The target was the bacterial large ribosomal subunit protein uL22.

Target sequence: MAFAVARARYLRIAPRKLRLVADLIRGKTVEEARTMLAYSLKRGAPLLSKVLESAVANAEYVATERNERIDSEEMLVTWITVDEGPTLRRFRPQPRGRATRIRKRSSHVELWLGEAVEAEEGAGVKATR

Starting nanobody, numbered sequentially along the chain: DVQLVESGGGVVQPGGSLRLSCVASGYPVGRLYTGWYRQAPGKEREKVAHITTDGMTFYADSAKGRFTISRDESKNTVYLQMNSLRPEDTAAYYCRAINPERIIRYWGQGTLVTVSS

Predicted complex (target, then binder):
Amino acid sequence: MAFAVARARYLRIAPRKLRLVADLIRGKTVEEARTMLAYSLKRGAPLLSKVLESAVANAEYVATERNERIDSEEMLVTWITVDEGPTLRRFRPQPRGRATRIRKRSSHVELWLGEAVEAEEGAGVKATR
Amino acid sequence: DVQLVESGGGVVQPGGSLRLSCVASGYPVGRLYTGWYRQAPGKEREKVAHITTDGMTFYADSAKGRFTISRDESKNTVYLQMNSLRPEDTAAYYCRAINPERIIRYWGQGTLVTVSS
């Protein structure tokens, strides 16, 4: 079955904020995820939209390379993870000369697409006798 | 396991209407990605309309403005209301479901729609 992966590193957003958006699209079809991300006002939405479209492009490339037909819009977001990336900090000013830190968190994202398996013996379910 | 049974097809005049039904069994229809496909003689199967688990609807360009997909969870059924039918809508119409938790796709047997003048 066809699958595809896309990764993005050093996204300028805190992992907690990005995970909220990632949770919205986990388990959704590409078609639904596109719509959810397009209408979302969250900062993470355009970032995940780019990752999603990269994964879709990868899936379509692999299908073309293999002379296979896929319906990329019906592929599912089967796996998405958000990991913490580097944090840039400056110290806060204090009466004793310390500099203020501005925390610039970042995130690394991995997103997988997969096709649903046809419901047959090959899908791992057989009639019981 | 999910079973899908379509009904509501038939012969209709151009401009007429039909309502297709797809009754699901074995799983709540509200937890499935469901939709309608069609295949005209000599053509490839194509998407017509889909409804997501969250109730969002999507339509092929050929169906927009004329067809409406809907879901009645109390009857575990997905509908396709087809209005302003044209001869090019003649096809076998298939209900398709995807269970996103198991990543499994199910097809119905199809129901025939014929639009003839």

All structures and binding effects here were predicted rather than measured, and could be mistaken.

## Mutant 1

The predicted verdict on D54→Q/F58→W/I103→M was roughly neutral for binding, so the starting design remained the baseline. In CDR2, Q54 traded a salt bridge with target K28, and an unfavorable closeness to E32, for contact with M36. W58 lost the phenylalanine's packing against the helix at E31 and T35. In CDR3, the flexible M103 kept the isoleucine's contacts and also reached target G114 and E115. Gains and losses may have cancelled.

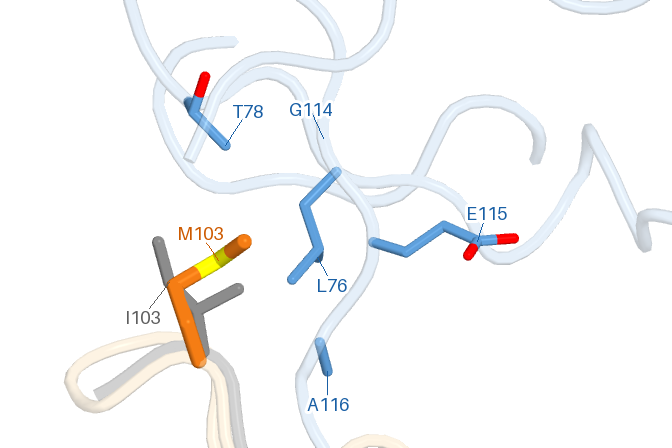
I103→M beside target L76, T78 and G114–A116, with the old side chain gray, the new one orange and target residues blue. Only one of the repeated predictions is pictured each time, with dashes for its possible hydrogen bonds; the text counts only contacts that most of the models share.

## Mutant 2

For this binder, Y33→M/T53→P/R105→H was predicted to hinder binding severely, and was discarded. Y33 in CDR1 had hydrogen-bonded to target E32, T53 in CDR2 had only grazed K28 and E32, and R105 in CDR3 had formed a salt bridge with E118. The mutant could not be placed reliably on the target. Lost polar contacts or a proline-constrained loop could have been responsible.

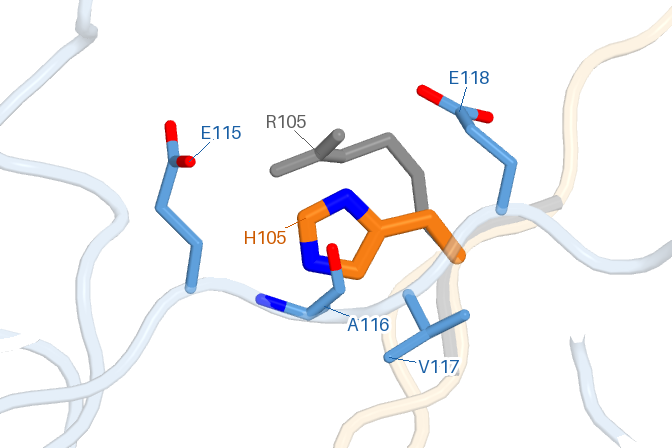
R105→H near target E115–E118, with the mutant laid onto the baseline's pose.

## Mutant 3

Placed in the baseline, M56→R/P100→W seemed strongly unfavorable to predicted binding, and was dropped. M56 in CDR2 had rested against target E32, T35 and M36, while P100 in CDR3 had brushed G27 and L76. No dependable binding pose emerged, so the added charge at 56 and the bulk at 100 remained equally suspect.

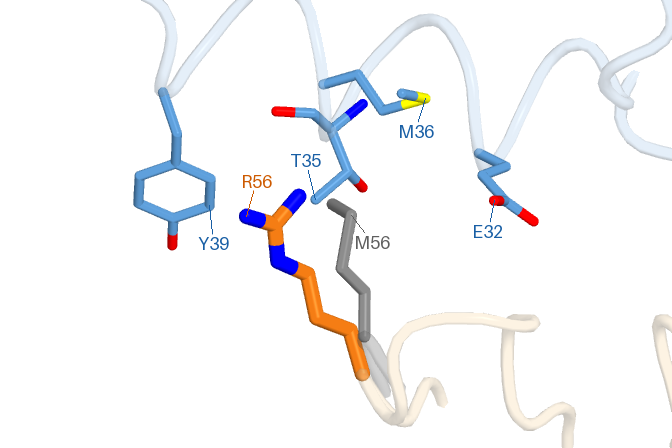
M56→R near target E32, T35, M36 and Y39.

## Mutant 4

Following R96→K/I103→M/R105→F, all in CDR3, the modelled complex was more stable, and this became the baseline. K96 preserved the salt bridge with target E74, and M103 again extended to G114 and E115. F105 gave up the salt bridge to E118 but lay along A116–E118, keeping the backbone hydrogen bonds to V117 and A119. The binder's I98 and P100 settled against target E74 and L76, although its W107 lost a hydrogen bond to E118. Broader packing plausibly outweighed the polar losses, but no single mutation could be credited.

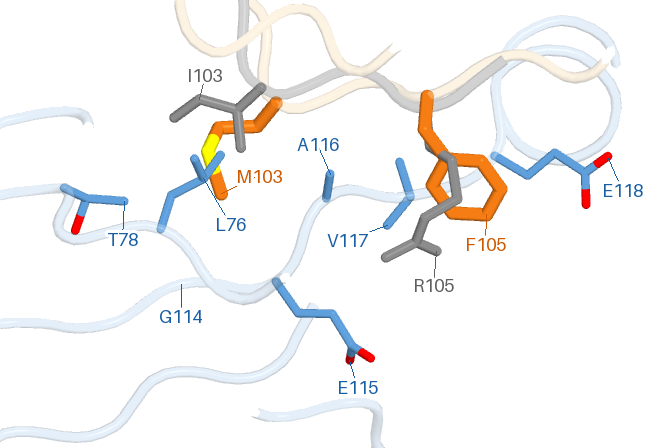
I103→M/R105→F beside target L76, T78 and G114–E118.

## Mutant 5

Y33→R/H50→R was a predicted improvement on the baseline and was carried forward. In CDR1, the tyrosine had touched target K28 and E32 and hydrogen-bonded to the G27 backbone; R33 instead formed salt bridges with E31 and E32. In CDR2, the histidine's hydrogen bond to target E31 gave way to salt bridges from R50 to E31, D71 and E74. Long, positive side chains apparently suited this acidic patch, even though the binder's framework K47 lost its links to D71 and E74.

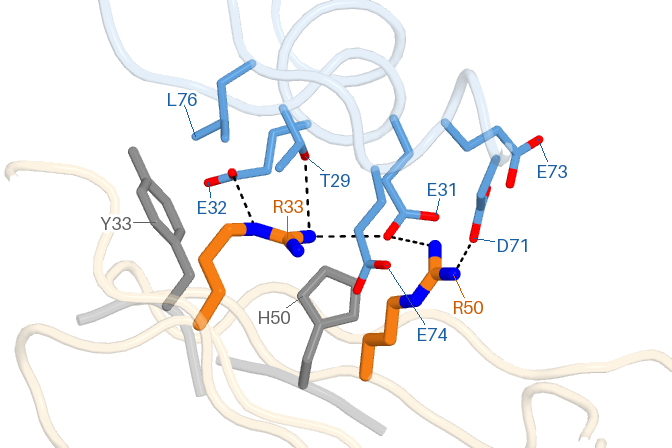
Y33→R/H50→R among target E31, E32, D71, E73 and E74.

## Mutant 6

The computed verdict on R50→Y/T52→R, both in CDR2, was strongly destabilizing, and the baseline stood. Y50 hydrogen-bonded to target E31 but could not replace the arginine's salt bridges. R52 added a salt bridge to target E32, which the threonine had merely touched, while the binder's D54 lost its pairing with K28. A charge at 52 seemed a poor substitute for one within the acidic cluster.

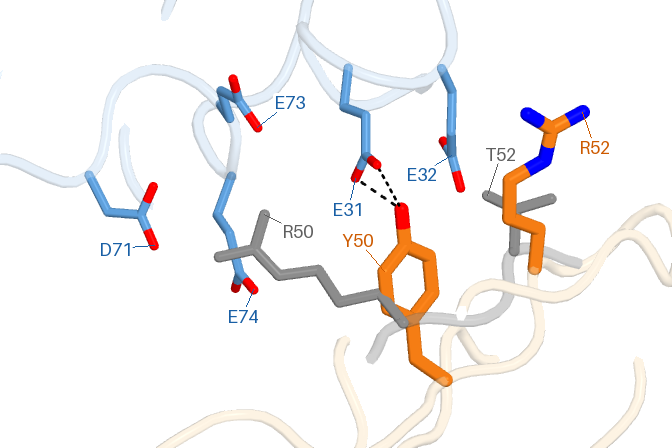
R50→Y/T52→R near target E31, E32, D71, E73 and E74.

## Mutant 7

For this binder, P100→F was predicted to help binding, and it joined the baseline. The CDR3 proline had only skimmed target G27 and L76, whereas the phenylalanine pressed against T29 and L76, probably covering nonpolar surface beyond the proline's reach. Its neighbors also rearranged: R33 shifted from target T29 and E32 toward E74, R50 gained a salt bridge with E73, and M103 left L76.

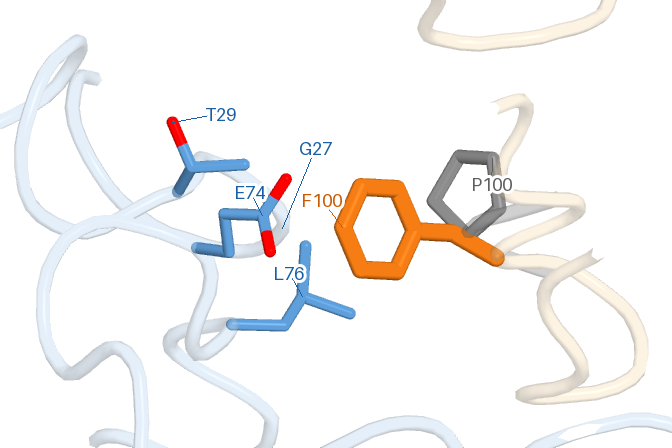
P100→F near target G27, T29, E74 and L76.

## Mutant 8

Reverting the baseline with R33→Y seemed inconsequential for predicted binding, so R33 stayed. The CDR1 tyrosine replaced a salt bridge to target E74 with packing against T29 and E74 and a hydrogen bond to E31. The binder's R50 lost its bridges to D71 and E74, while K47 picked up D71. Charge at 33 thus looked dispensable here, hinting that R50 had contributed more to mutant 5.

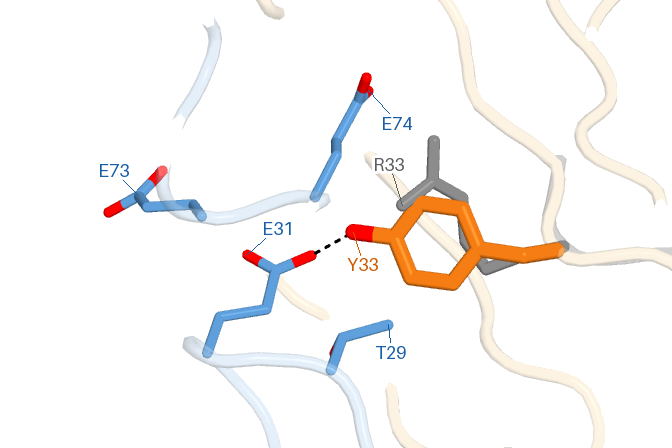
R33→Y near target T29, E31, E73 and E74.

## Mutant 9

Following M103→N in CDR3, the modelled complex was far less stable, and the methionine was retained. Asparagine hydrogen-bonded to the target backbone at E115 and A116 but no longer packed against G114 and E115, and the binder's R33 lost hold of E74. The new bonds probably did not repay the lost nonpolar contact and the cost of stripping water from an amide.

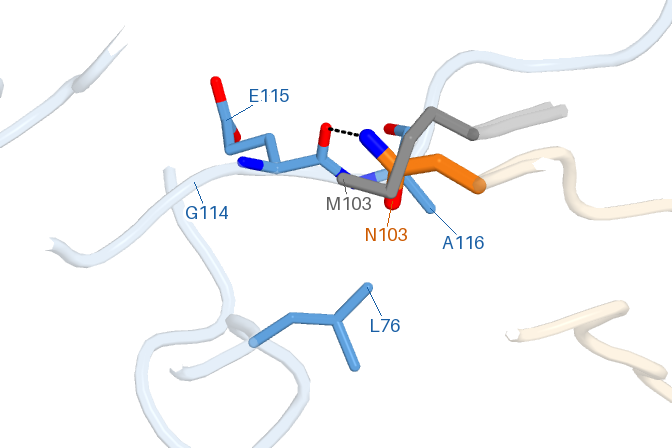
M103→N beside target L76 and G114–A116.

## Mutant 10

R50→H/K96→R/F105→R was a large predicted regression from the baseline and was set aside. In CDR2, H50 offered only a hydrogen bond to target E31 in place of the arginine's salt bridges. In CDR3, R96 still paired with E74, while R105 gained bridges to E115 and E118 but lost side-chain packing against V117. The weakened grip on the acidic cluster was a likely cause, though the CDR3 reversions may have contributed.

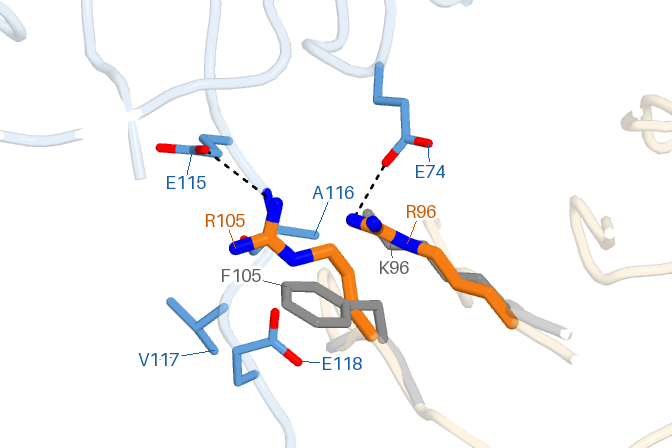
F105→R/K96→R near target E74 and E115–E118.

## Mutant 11

The predicted verdict on R50→K/I104→Y was strongly destabilizing, leaving the baseline unchanged. K50 in CDR2 kept salt bridges with target E31 and E74 but lost D71 and E73, and the binder's Y37 and K96 lost their bonds to E74. Y104 in CDR3 added target V117 to the isoleucine's contact with A119. Lysine may have lacked the broad guanidinium group needed to span the carboxylates, although the tyrosine could have shared the blame.

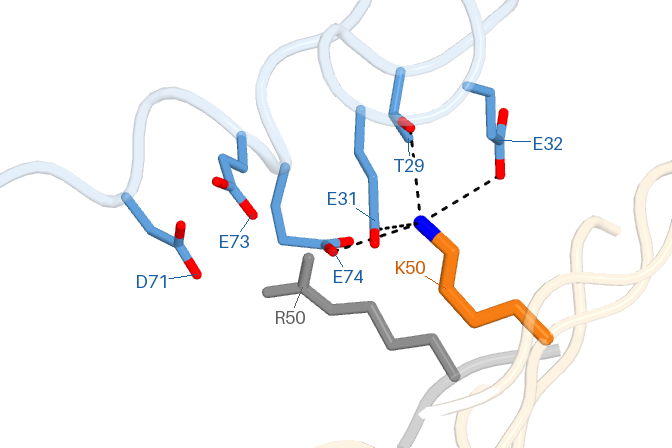
R50→K among target T29, E31, E32, D71, E73 and E74.

## Mutant 12

For this binder, K96→Y was expected to hinder binding greatly, and was not kept. The lysine, at the base of CDR3, had formed a salt bridge with target E74; with tyrosine, no trustworthy pose was found. Since both lysine and arginine had made that bridge, the position probably needed a positive charge, though the ring might also have fitted poorly.

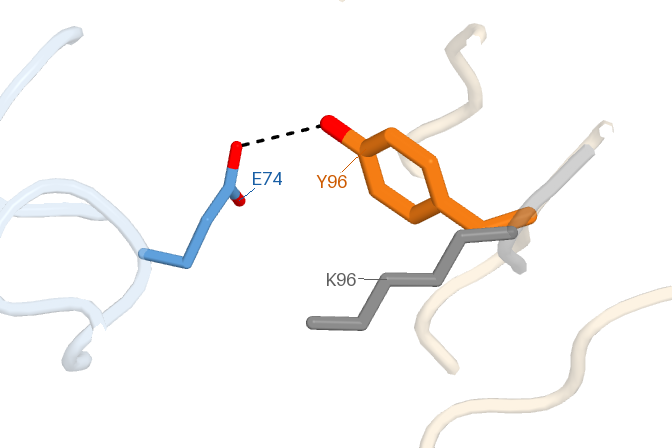
K96→Y near target E74.

## Mutant 13

In the baseline, F58→H/I104→F/F105→Y seemed highly unfavorable to predicted binding, and was dropped. H58 in CDR2 exchanged packing against target E32 for a hydrogen bond to T35. In CDR3, F104 added contact with V117, Y105 reproduced the phenylalanine's contacts, and M103 slipped off G114. These modest shifts did not explain so large a loss.

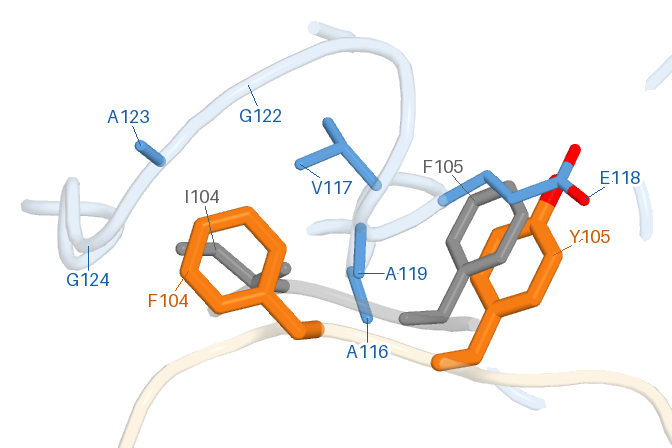
F105→Y/I104→F beside target A116–A119 and G122–G124.

## Mutant 14

Following M103→L/F105→R in CDR3, the computed complex was much less stable, so neither was adopted. The branched L103 touched target L76 instead of lying along G114–A116. R105 regained its salt bridge with E118 but lost packing against V117. Backbone pairing survived at both positions, suggesting that it needed support from side chains fitting this stretch of the target.

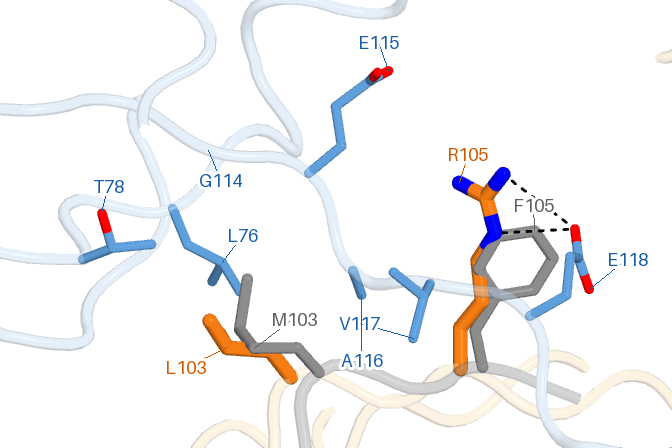
F105→R/M103→L beside target L76, T78 and G114–E118.

## Mutant 15

T57→L brought essentially no predicted change from the baseline, and the threonine stayed. Neither side chain at this CDR2 position engaged the target consistently, so the extra hydrophobic surface presumably had nothing to cover.

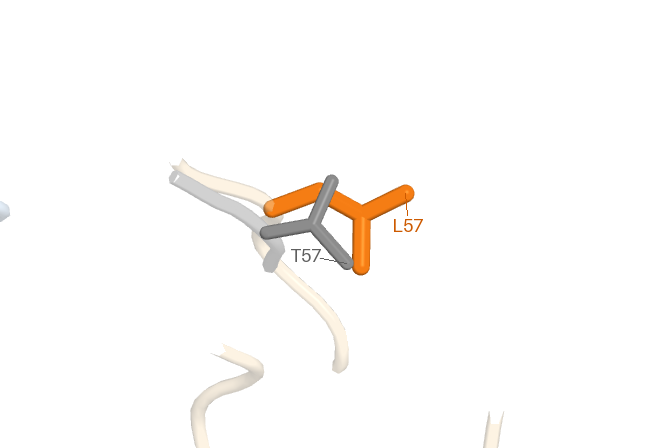
T57→L, with no target residue close enough to be drawn.

## What the predictions favored

The best design was mutant 7, carrying Y33→R/H50→R/R96→K/P100→F/I103→M/R105→F. It was predicted to bind far better than the start, with a confidently modelled interface.

Final sequence: DVQLVESGGGVVQPGGSLRLSCVASGYPVGRLRTGWYRQAPGKEREKVARITTDGMTFYADSAKGRFTISRDESKNTVYLQMNSLRPEDTAAYYCKAINFERMIFYWGQGTLVTVSS

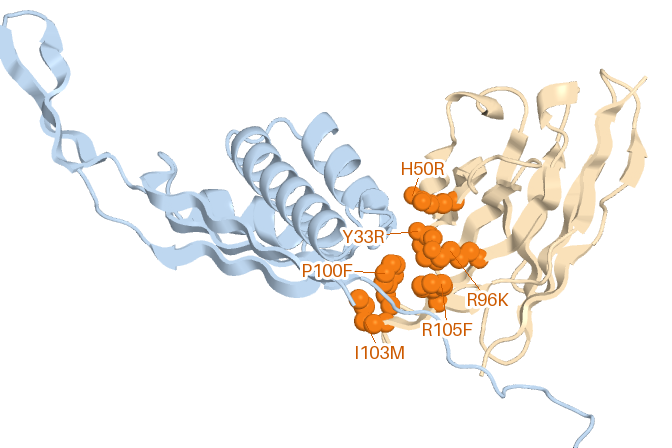
The whole final complex, with the target pale blue, the binder pale orange and side chains differing from the start as orange spheres.

The predictions favored positive charge facing the target's E31, D71, E73 and E74. Arginine at binder position 50 reached that whole cluster, K96 paired with E74, and framework Y37 and K47 supported them. Position 33 accepted arginine or tyrosine. Nearby, M56 and F58 covered the target helix around E32.

Along CDR3, they favored nonpolar side chains: phenylalanine at 100 against target T29 and L76, methionine at 103 along G114–A116, and phenylalanine at 105 over A116–E118, with the backbone paired to V117 and A119.

The clearest things to avoid were tyrosine at 96 and asparagine at 103, each strongly disfavored on its own. Replacing R50 or F105, or putting an aromatic residue at 104, also accompanied large predicted losses, but only alongside other mutations.